Interviewer: The binder covers a surface of exposed strands, flanking helices and loops on a TlpA family protein disulfide reductase from Campylobacterota. It is a nanobody, numbered here sequentially along its chain.

Target: MRKLLTTLMLLSLTFFAQAKEMALPQMSMTDITGKTYKVTGTEQGLHIEGLEGKVVFLEFFGHNCPPCLASIPHLIDLQKKHKDNLAIVSIEVQGFDNAQTAAFAREKGMNYIVISEEKAPELVNYIQQRAQWQGSIPFLVALDTKGDVQFVQAGMLPESSLEELIGQLSKPTQPEKSAKSAQPEKAEKAATPSK

Starting nanobody: QVQLQESGGGLVQAGGSLRLSCAASGSISSSDNSGWYRQAPGKEREFVATITRRDLLLYADSVKGRFTISRDNAKNTVYLQMNSLKPEDTAVYYCAVRKMAFGVGGELKEYWGQGTQVTVSS

In silico complex, binder last:
């Protein structure tokens, strides 16, 4: 009796510890190649297993969305340019299944992580709630190298703005004065983007 | 809750300058993204400029080199200095602040001002 009660209390404590860890917003997404990523909500963003230390562009798009289609060539170029420090993750949210999404990605030559919503339904719902996203596409959530959300945008951004964002989010956070120093000197242009 | 009020709009000749201000009723710490958007008659609202939590500055291509965004967190104010204005810059300009509290224990909140008219005459 006492031995069984002590064993049950120890099991209960272990179970509560595991339940507390599982109560963190833990999600998954599986890309069109079959690779699965564990995604954990954090206070300021997301931890995406396998993408640590990269800038992440989490993009939501649709196959029948003209501004989304116009963005694809720009995202291809950005991913190619920044293959070592950028991961683009694009989630199709207009009802393509995994096979249709894979066929679409091949047709467009998408060279980044592509996911059907059916393979990431919890993550899509989580972003809808936390970003106050009402489903308009394209929609971008930009994460820095620590996985912290630094920028959220509804609608299309110019490639040049995305390039600047990648460059600045790739660096450790440093204190800077407010924006009076928008243009670096020519001698230092190679170290910072021209702005 | 944050309330935003734009000021500094008006009528200006092409080539002129205006400085827009966006006064916030609450804290807009360096952890907030602050930006300017504009909407011309019959057009969709478009991005103009933003300053991120890290003081990263982003501009639309159409305004680069002419517009400068800045932020004074002590005064809870965001500025847009607009130089070399063109008739194409005519629009209602909106200030927006998006708090980046995201994930567990936080929520993303977006606040918008009422807008200020900028009219650039040729």
């Amino acid at each position: 009796m006492r031995k069984l009660l002590t064993t049950l209390m120890l099991l209960s404590l272990t179970f509560f510890a595991q339940a507390k860890e599982m109560a963190l917003p833990q999600m998954s997404m599986t890309d069109i190649t079959g690779k699965t990523y564990k995604v954990t909500g954090t206070e300021q963003g997301l931890h995406i297993e396998g993408l640590e230390g990269k800038v992440v562009f989490l993009e939501f798009f649709g196959h029948n969305c003209p501004p989304c289609l116009a963005s694809i060539p720009h995202l291809i170029d950005l991913q190619k340019k920044h293959k070592d420090n950028l991961a683009i993750v694009s989630i199709e949210v207009q009802g393509f299944d995994n096979a249709q999404t894979a066929a679409f990605a091949r047709e467009k030559g998408m060279n980044y992580i592509v996911i059907s919503e059916e393979k990431a339904p919890e993550l899509v719902n989580y972003i809808q709630q936390r970003a106050q996203w009402q489903g308009s596409i394209p929609f971008l959530v930009a994460l820095d190298t620590k996985g912290d959300v630094q920028f959220v945008q509804a609608g299309m951004l110019p490639e040049s703005s995305l390039e600047e964002l990648i460059g600045q989010l790739s660096k450790p956070t440093q204190p800077e004065k407010s924006a009076k120093s928008a243009q670096p000197e020519k001698a230092e242009k190679a170290a910072t983007p021209s702005k | 809750q944050v309330q935003l009020q734009e000021s500094g709009g008006g009528l200006v000749q092409a080539g002129g300058s205006l400085r827009l201000s966006c006064a916030a009723s609450g804290s807009i710490s360096s952890s907030d993204n602050s930006g300017w958007y504009r909407q011309a008659p019959g057009k969709e609202r478009e991005f103009v400029a933003t300053i991120t939590r890290r003081d990263l500055l982003l501009y639309a291509d159409s305004v680069k080199g002419r517009f400068t965004i800045s932020r004074d967190n002590a005064k809870n104010t965001v500025y847009l200095q607009m130089n070399s204005l063109k008739p194409e810059d005519t629009a209602v300009y909106y200030c927006a602040v998006r708090k980046m509290a995201f994930g567990v224990g936080g929520e993303l909140k977006e606040y918008w001002g009422q807008g200020t008219q900028v009219t650039v005459s040729s």

How do they meet?

Designer: The binder's CDR2 lies against the target's F151 and the helix bearing L165, while CDR3 reaches between G45, R130 and V149. All structures and changes in binding here are predictions, with nothing measured. Each mutant is compared with the reference, the best design so far.

Interviewer: What does R54->K + R98->P do?

Designer: It ranks far worse, with no reliable pose. In CDR2, R54 had a salt bridge to the target's D144; in CDR3, R98 hydrogen-bonded to the target's A131 backbone. Lysine has less reach and proline constrains a loop, but either edit could be responsible.

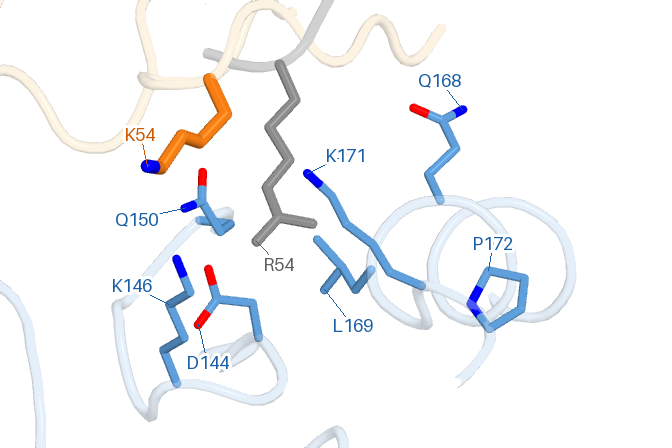
R54->K near the target's D144 and K171, with the old side chain gray, the new one orange and target residues blue. Throughout, dashed lines are the polar contacts of just the one model drawn; the description keeps to bonds found in a majority of the models.

Interviewer: And T52->V, in CDR2?

Designer: Predicted binding is stronger, so this becomes the reference. Threonine only grazed the target's Q150, whereas valine rests against F151 and L165. Swapping a hydroxyl for a methyl probably suits that nonpolar patch, although the pose shifts and the binder's R54 loses its salt bridge.

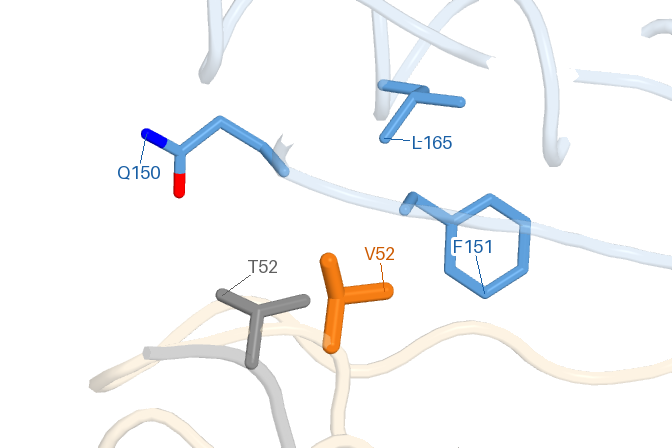
T52->V with the target's Q150, F151 and L165.

Interviewer: What about L56->H + G103->Y?

Designer: The pair scores far below the reference and has no dependable pose. L56 in CDR2 lay along the target's E164, L165 and Q168, and the backbone of G103 in CDR3 bonded to R130. Added polarity at one site or bulk at the other might be the cause.

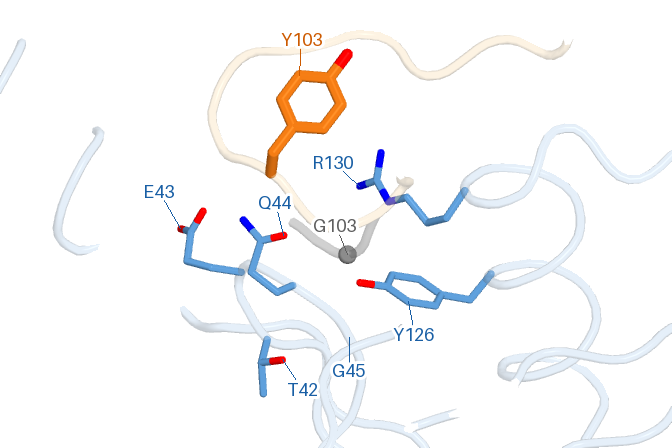
G103->Y laid onto the earlier pose, near the target's E43, Y126 and R130.

Interviewer: How does F102->H fare, in CDR3?

Designer: It is expected to hurt greatly. Phenylalanine nestled among the target's G45, I127, R130, A131 and V149; histidine yields no trustworthy placement. A smaller, polar ring seems ill suited to this largely nonpolar pocket.

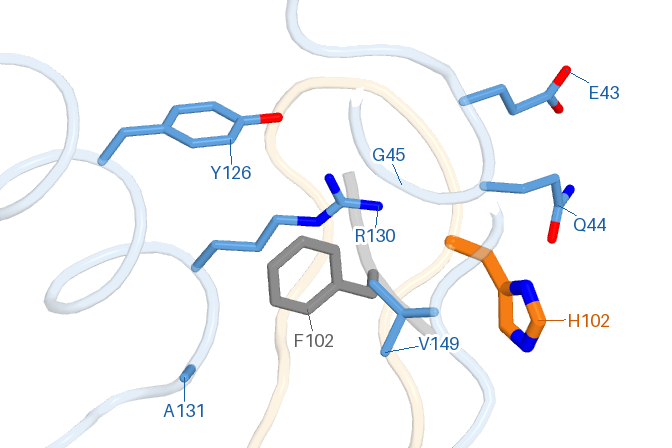
F102->H with the target's G45, R130 and V149.

Interviewer: And S30->H, in CDR1?

Designer: It ranks about level, and the reference stays. Serine brushed the target's E176, while histidine leans on it and bonds to it through the backbone. That extra contact brings no evident benefit.

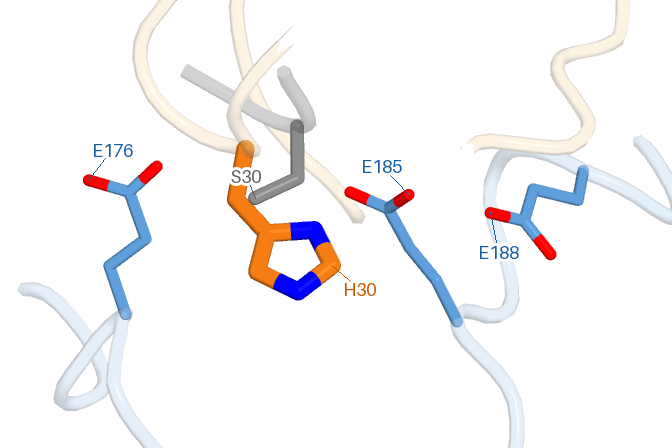
S30->H with the target's E176, E185 and E188.

Interviewer: What happens with F102->L?

Designer: Predicted binding is much weaker. Leucine keeps the target's G45, R130 and V149 and adds L46 and Y126, but loses I127 and A131 as the pose shifts. Taken with histidine, this suggests the pocket wants both a nonpolar surface and a broad ring.

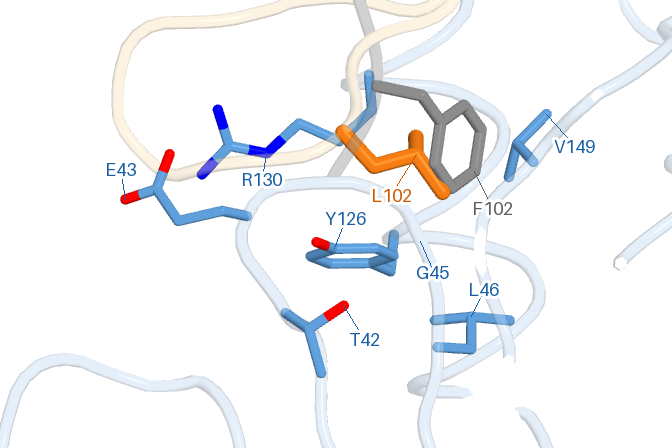
F102->L with the target's G45, L46, Y126 and V149.

Interviewer: And L57->Y, in CDR2?

Designer: It is superior by the score and is carried forward. Both side chains hardly reach the target's E164, so direct contact does not explain it. The gain may be indirect: in the shifted pose, the binder's L58 picks up E164 and L165, though V52 loses L165.

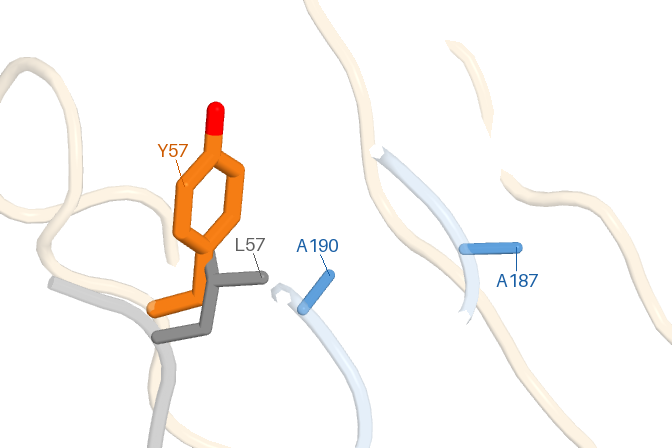
L57->Y with the target's A187 and A190.

Interviewer: Next door, what about L58->N?

Designer: That ranks far worse, and no convincing pose emerges. Leucine bridged the target's F151 and the helix residues S161, E164 and L165. A polar amide is probably a poor cover for the hydrophobic groups there.

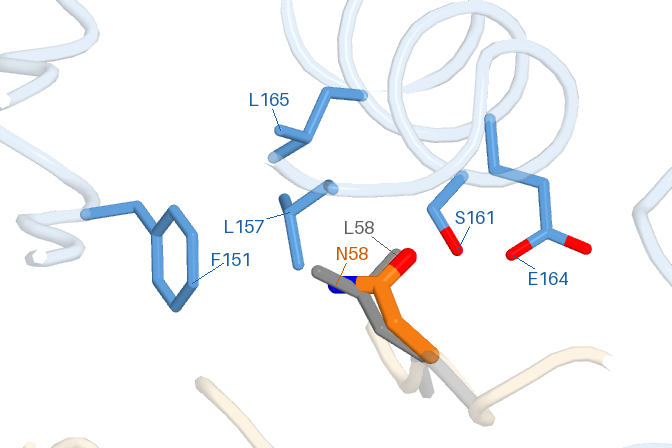
L58->N laid onto the earlier pose, with the target's F151, S161 and L165.

Interviewer: And L58->F?

Designer: It too is far inferior by the score, again without a reliable pose. Phenylalanine is hydrophobic, so size and shape appear to matter as well in the space between the target's F151 and L165.

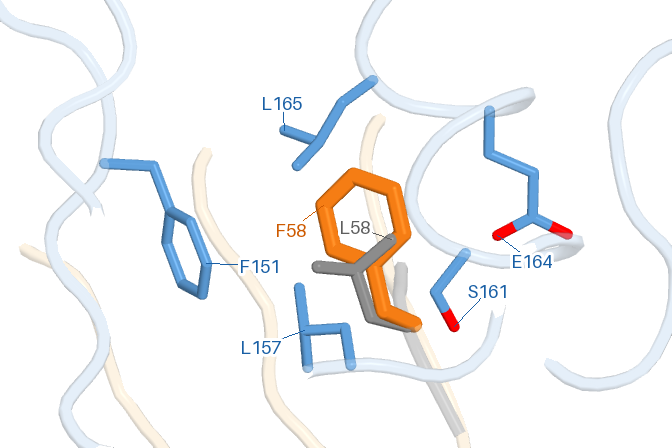
L58->F laid onto the earlier pose, with the target's F151, L157 and L165.

Interviewer: What does G103->K do?

Designer: It scores far below the reference. Glycine's backbone bond to the target's R130 gives way to a backbone bond and side-chain contact with E43. The pose moves, and the binder's F102 loses A131 while L58 loses L165. Accommodating a long side chain may unsettle these anchors.

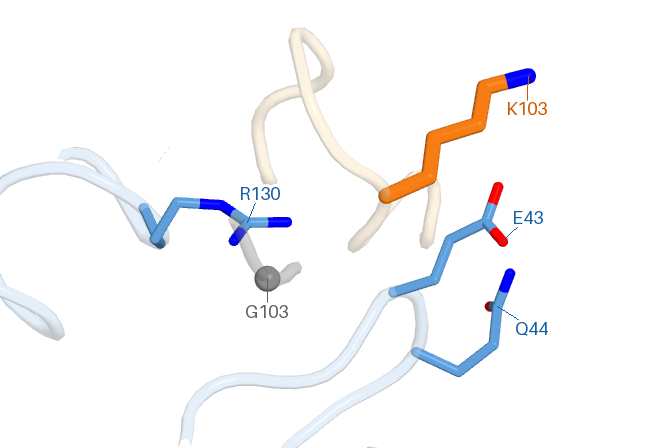
G103->K, with the old binder laid onto the new pose, near the target's E43, Q44 and R130.

Interviewer: What if V52->T is made now?

Designer: Predicted binding is much weaker. Valine sat against the target's F151, but threonine only skims it and Q150, and the pose shifts. New polar contacts elsewhere do not compensate. The two residues are similar in shape, which points to the hydroxyl as the liability.

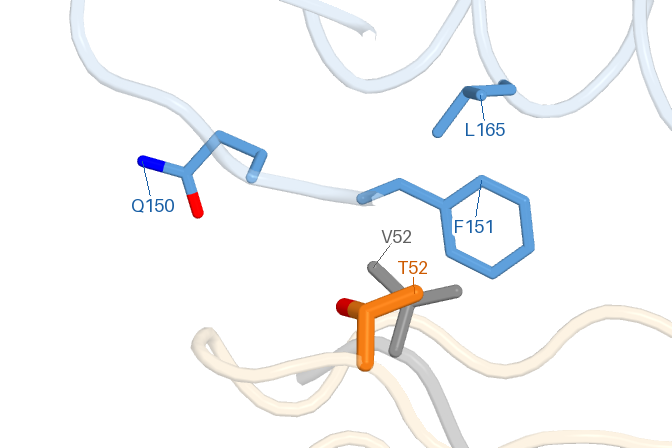
V52->T with the target's Q150, F151 and L165.

Interviewer: And L108->I, in CDR3?

Designer: This ranks better and becomes the reference. Isoleucine keeps leucine's backbone bond with the target's R130 and its contact with A131 and V152, while the binder's F102 gains Y126. Branching nearer the backbone might steady the loop, though the unchanged local contacts leave the reason open.

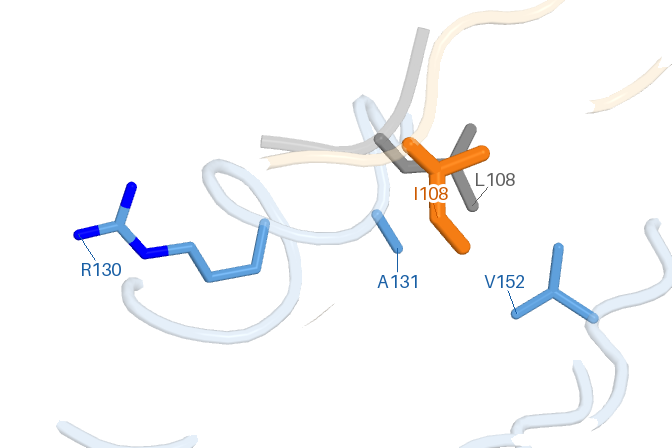
L108->I with the target's R130, A131 and V152.

Interviewer: How about V52->A?

Designer: It is expected to hurt. Alanine scarcely reaches the target's F151, the pose shifts, and the binder's L56 loses E164 and L169. Alanine is nonpolar but presumably too short to fill valine's place.

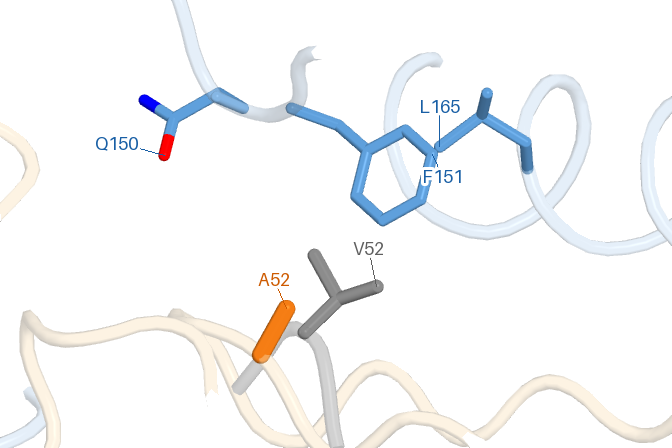
V52->A with the target's Q150, F151 and L165.

Interviewer: And R53->E, in CDR2?

Designer: The mutant is far inferior by the score. Arginine hydrogen-bonded to the target's T173 and the Q168 backbone; glutamate only brushes Q150, in an altered pose. Shorter and oppositely charged, it cannot donate those bonds, which may explain the drop.

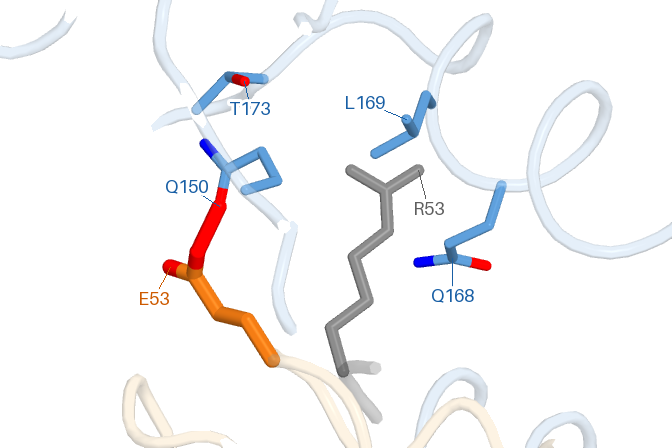
R53->E with the target's Q150, Q168 and T173.

Interviewer: What comes of L56->I + G105->N?

Designer: Together they score above the reference, and both are kept. I56 retains the target's Q168 and L169 but gives up E164 and L165. In CDR3, N105 lightly touches R130, where glycine had no lasting contact. The binder's T68 gains A190, while R53 loses its Q168 bond. These contacts do not clearly explain the gain, and neither edit can be credited alone.

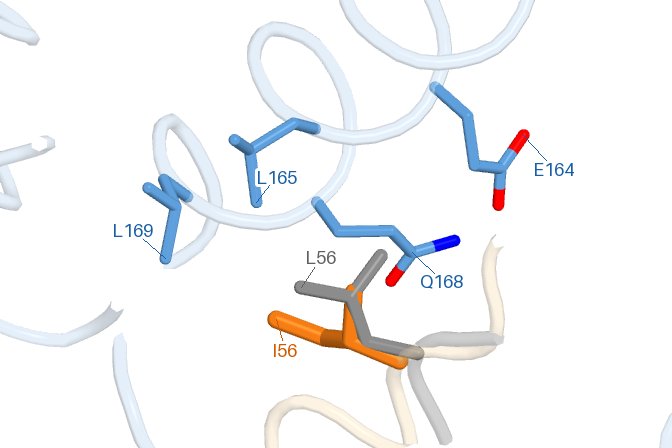
L56->I with the target's E164, L165, Q168 and L169.

Interviewer: And E107->P, in CDR3?

Designer: It ranks worse. Proline still lies against the target's R130 and Q132 but lacks glutamate's hydrogen bond to Q132. Its rigidity may also disturb the loop, since the binder's M100 loses Q150 and V104 loses G41.

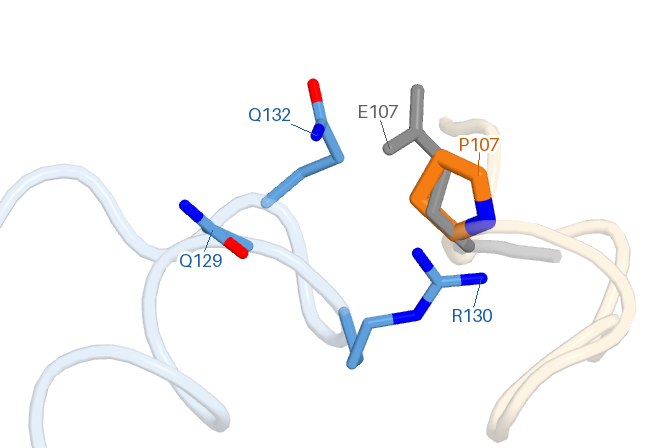
E107->P with the target's Q129, R130 and Q132.

Interviewer: What about G103->F?

Designer: It is expected to hurt badly. Glycine only skirted its surroundings, whereas phenylalanine bonds backbone to backbone with the target's E43 and presses on Q44, G45, Y126, R130 and V149. But the binder's F102 loses L46 and I127, and M100 loses F151. The new ring seems to compete with its neighbor, consistent with bulk faring poorly in every mutant at 103.

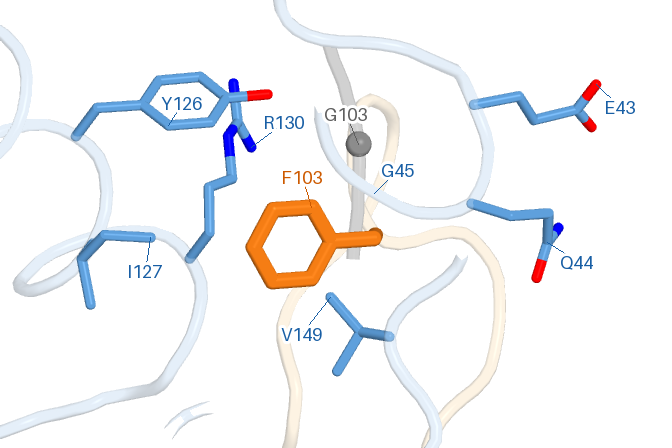
G103->F with the target's E43, G45, Y126 and R130.

Interviewer: Which design comes out best overall?

Designer: The one carrying T52->V + L56->I + L57->Y + G105->N + L108->I. It ranks far better than the start, and its interface is predicted with confidence.

Final nanobody: QVQLQESGGGLVQAGGSLRLSCAASGSISSSDNSGWYRQAPGKEREFVATIVRRDIYLYADSVKGRFTISRDNAKNTVYLQMNSLKPEDTAVYYCAVRKMAFGVNGEIKEYWGQGTQVTVSS

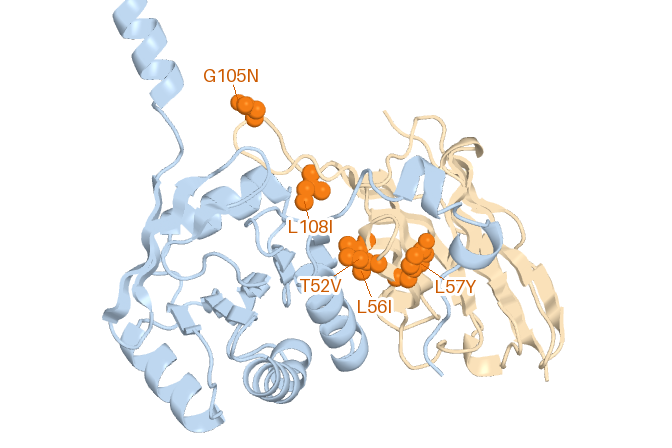
The whole final complex, with the target pale blue, the binder pale orange and side chains that differ from the start as orange spheres.

Interviewer: So what does this target want from a binder?

Designer: The predictions favor two closely fitted nonpolar anchors. In CDR2, valine at 52 and leucine at 58 cover the target's F151 and L165. In CDR3, phenylalanine at 102 fills the pocket around I127 and V149, with glycine at 103 leaving it room.

Around these, they favor the binder's R53 as a hydrogen-bond donor, E107 bonding to the target's Q132, and I108 against A131 and V152. Y57 and the I56 and N105 pair also help, for less clear reasons.

They disfavor polar side chains at the anchors, a smaller residue at 52 or 102, a ring at 58, bulk at 103, an acid at 53 and proline at 107. Added contacts count for little when they come at the anchors' expense.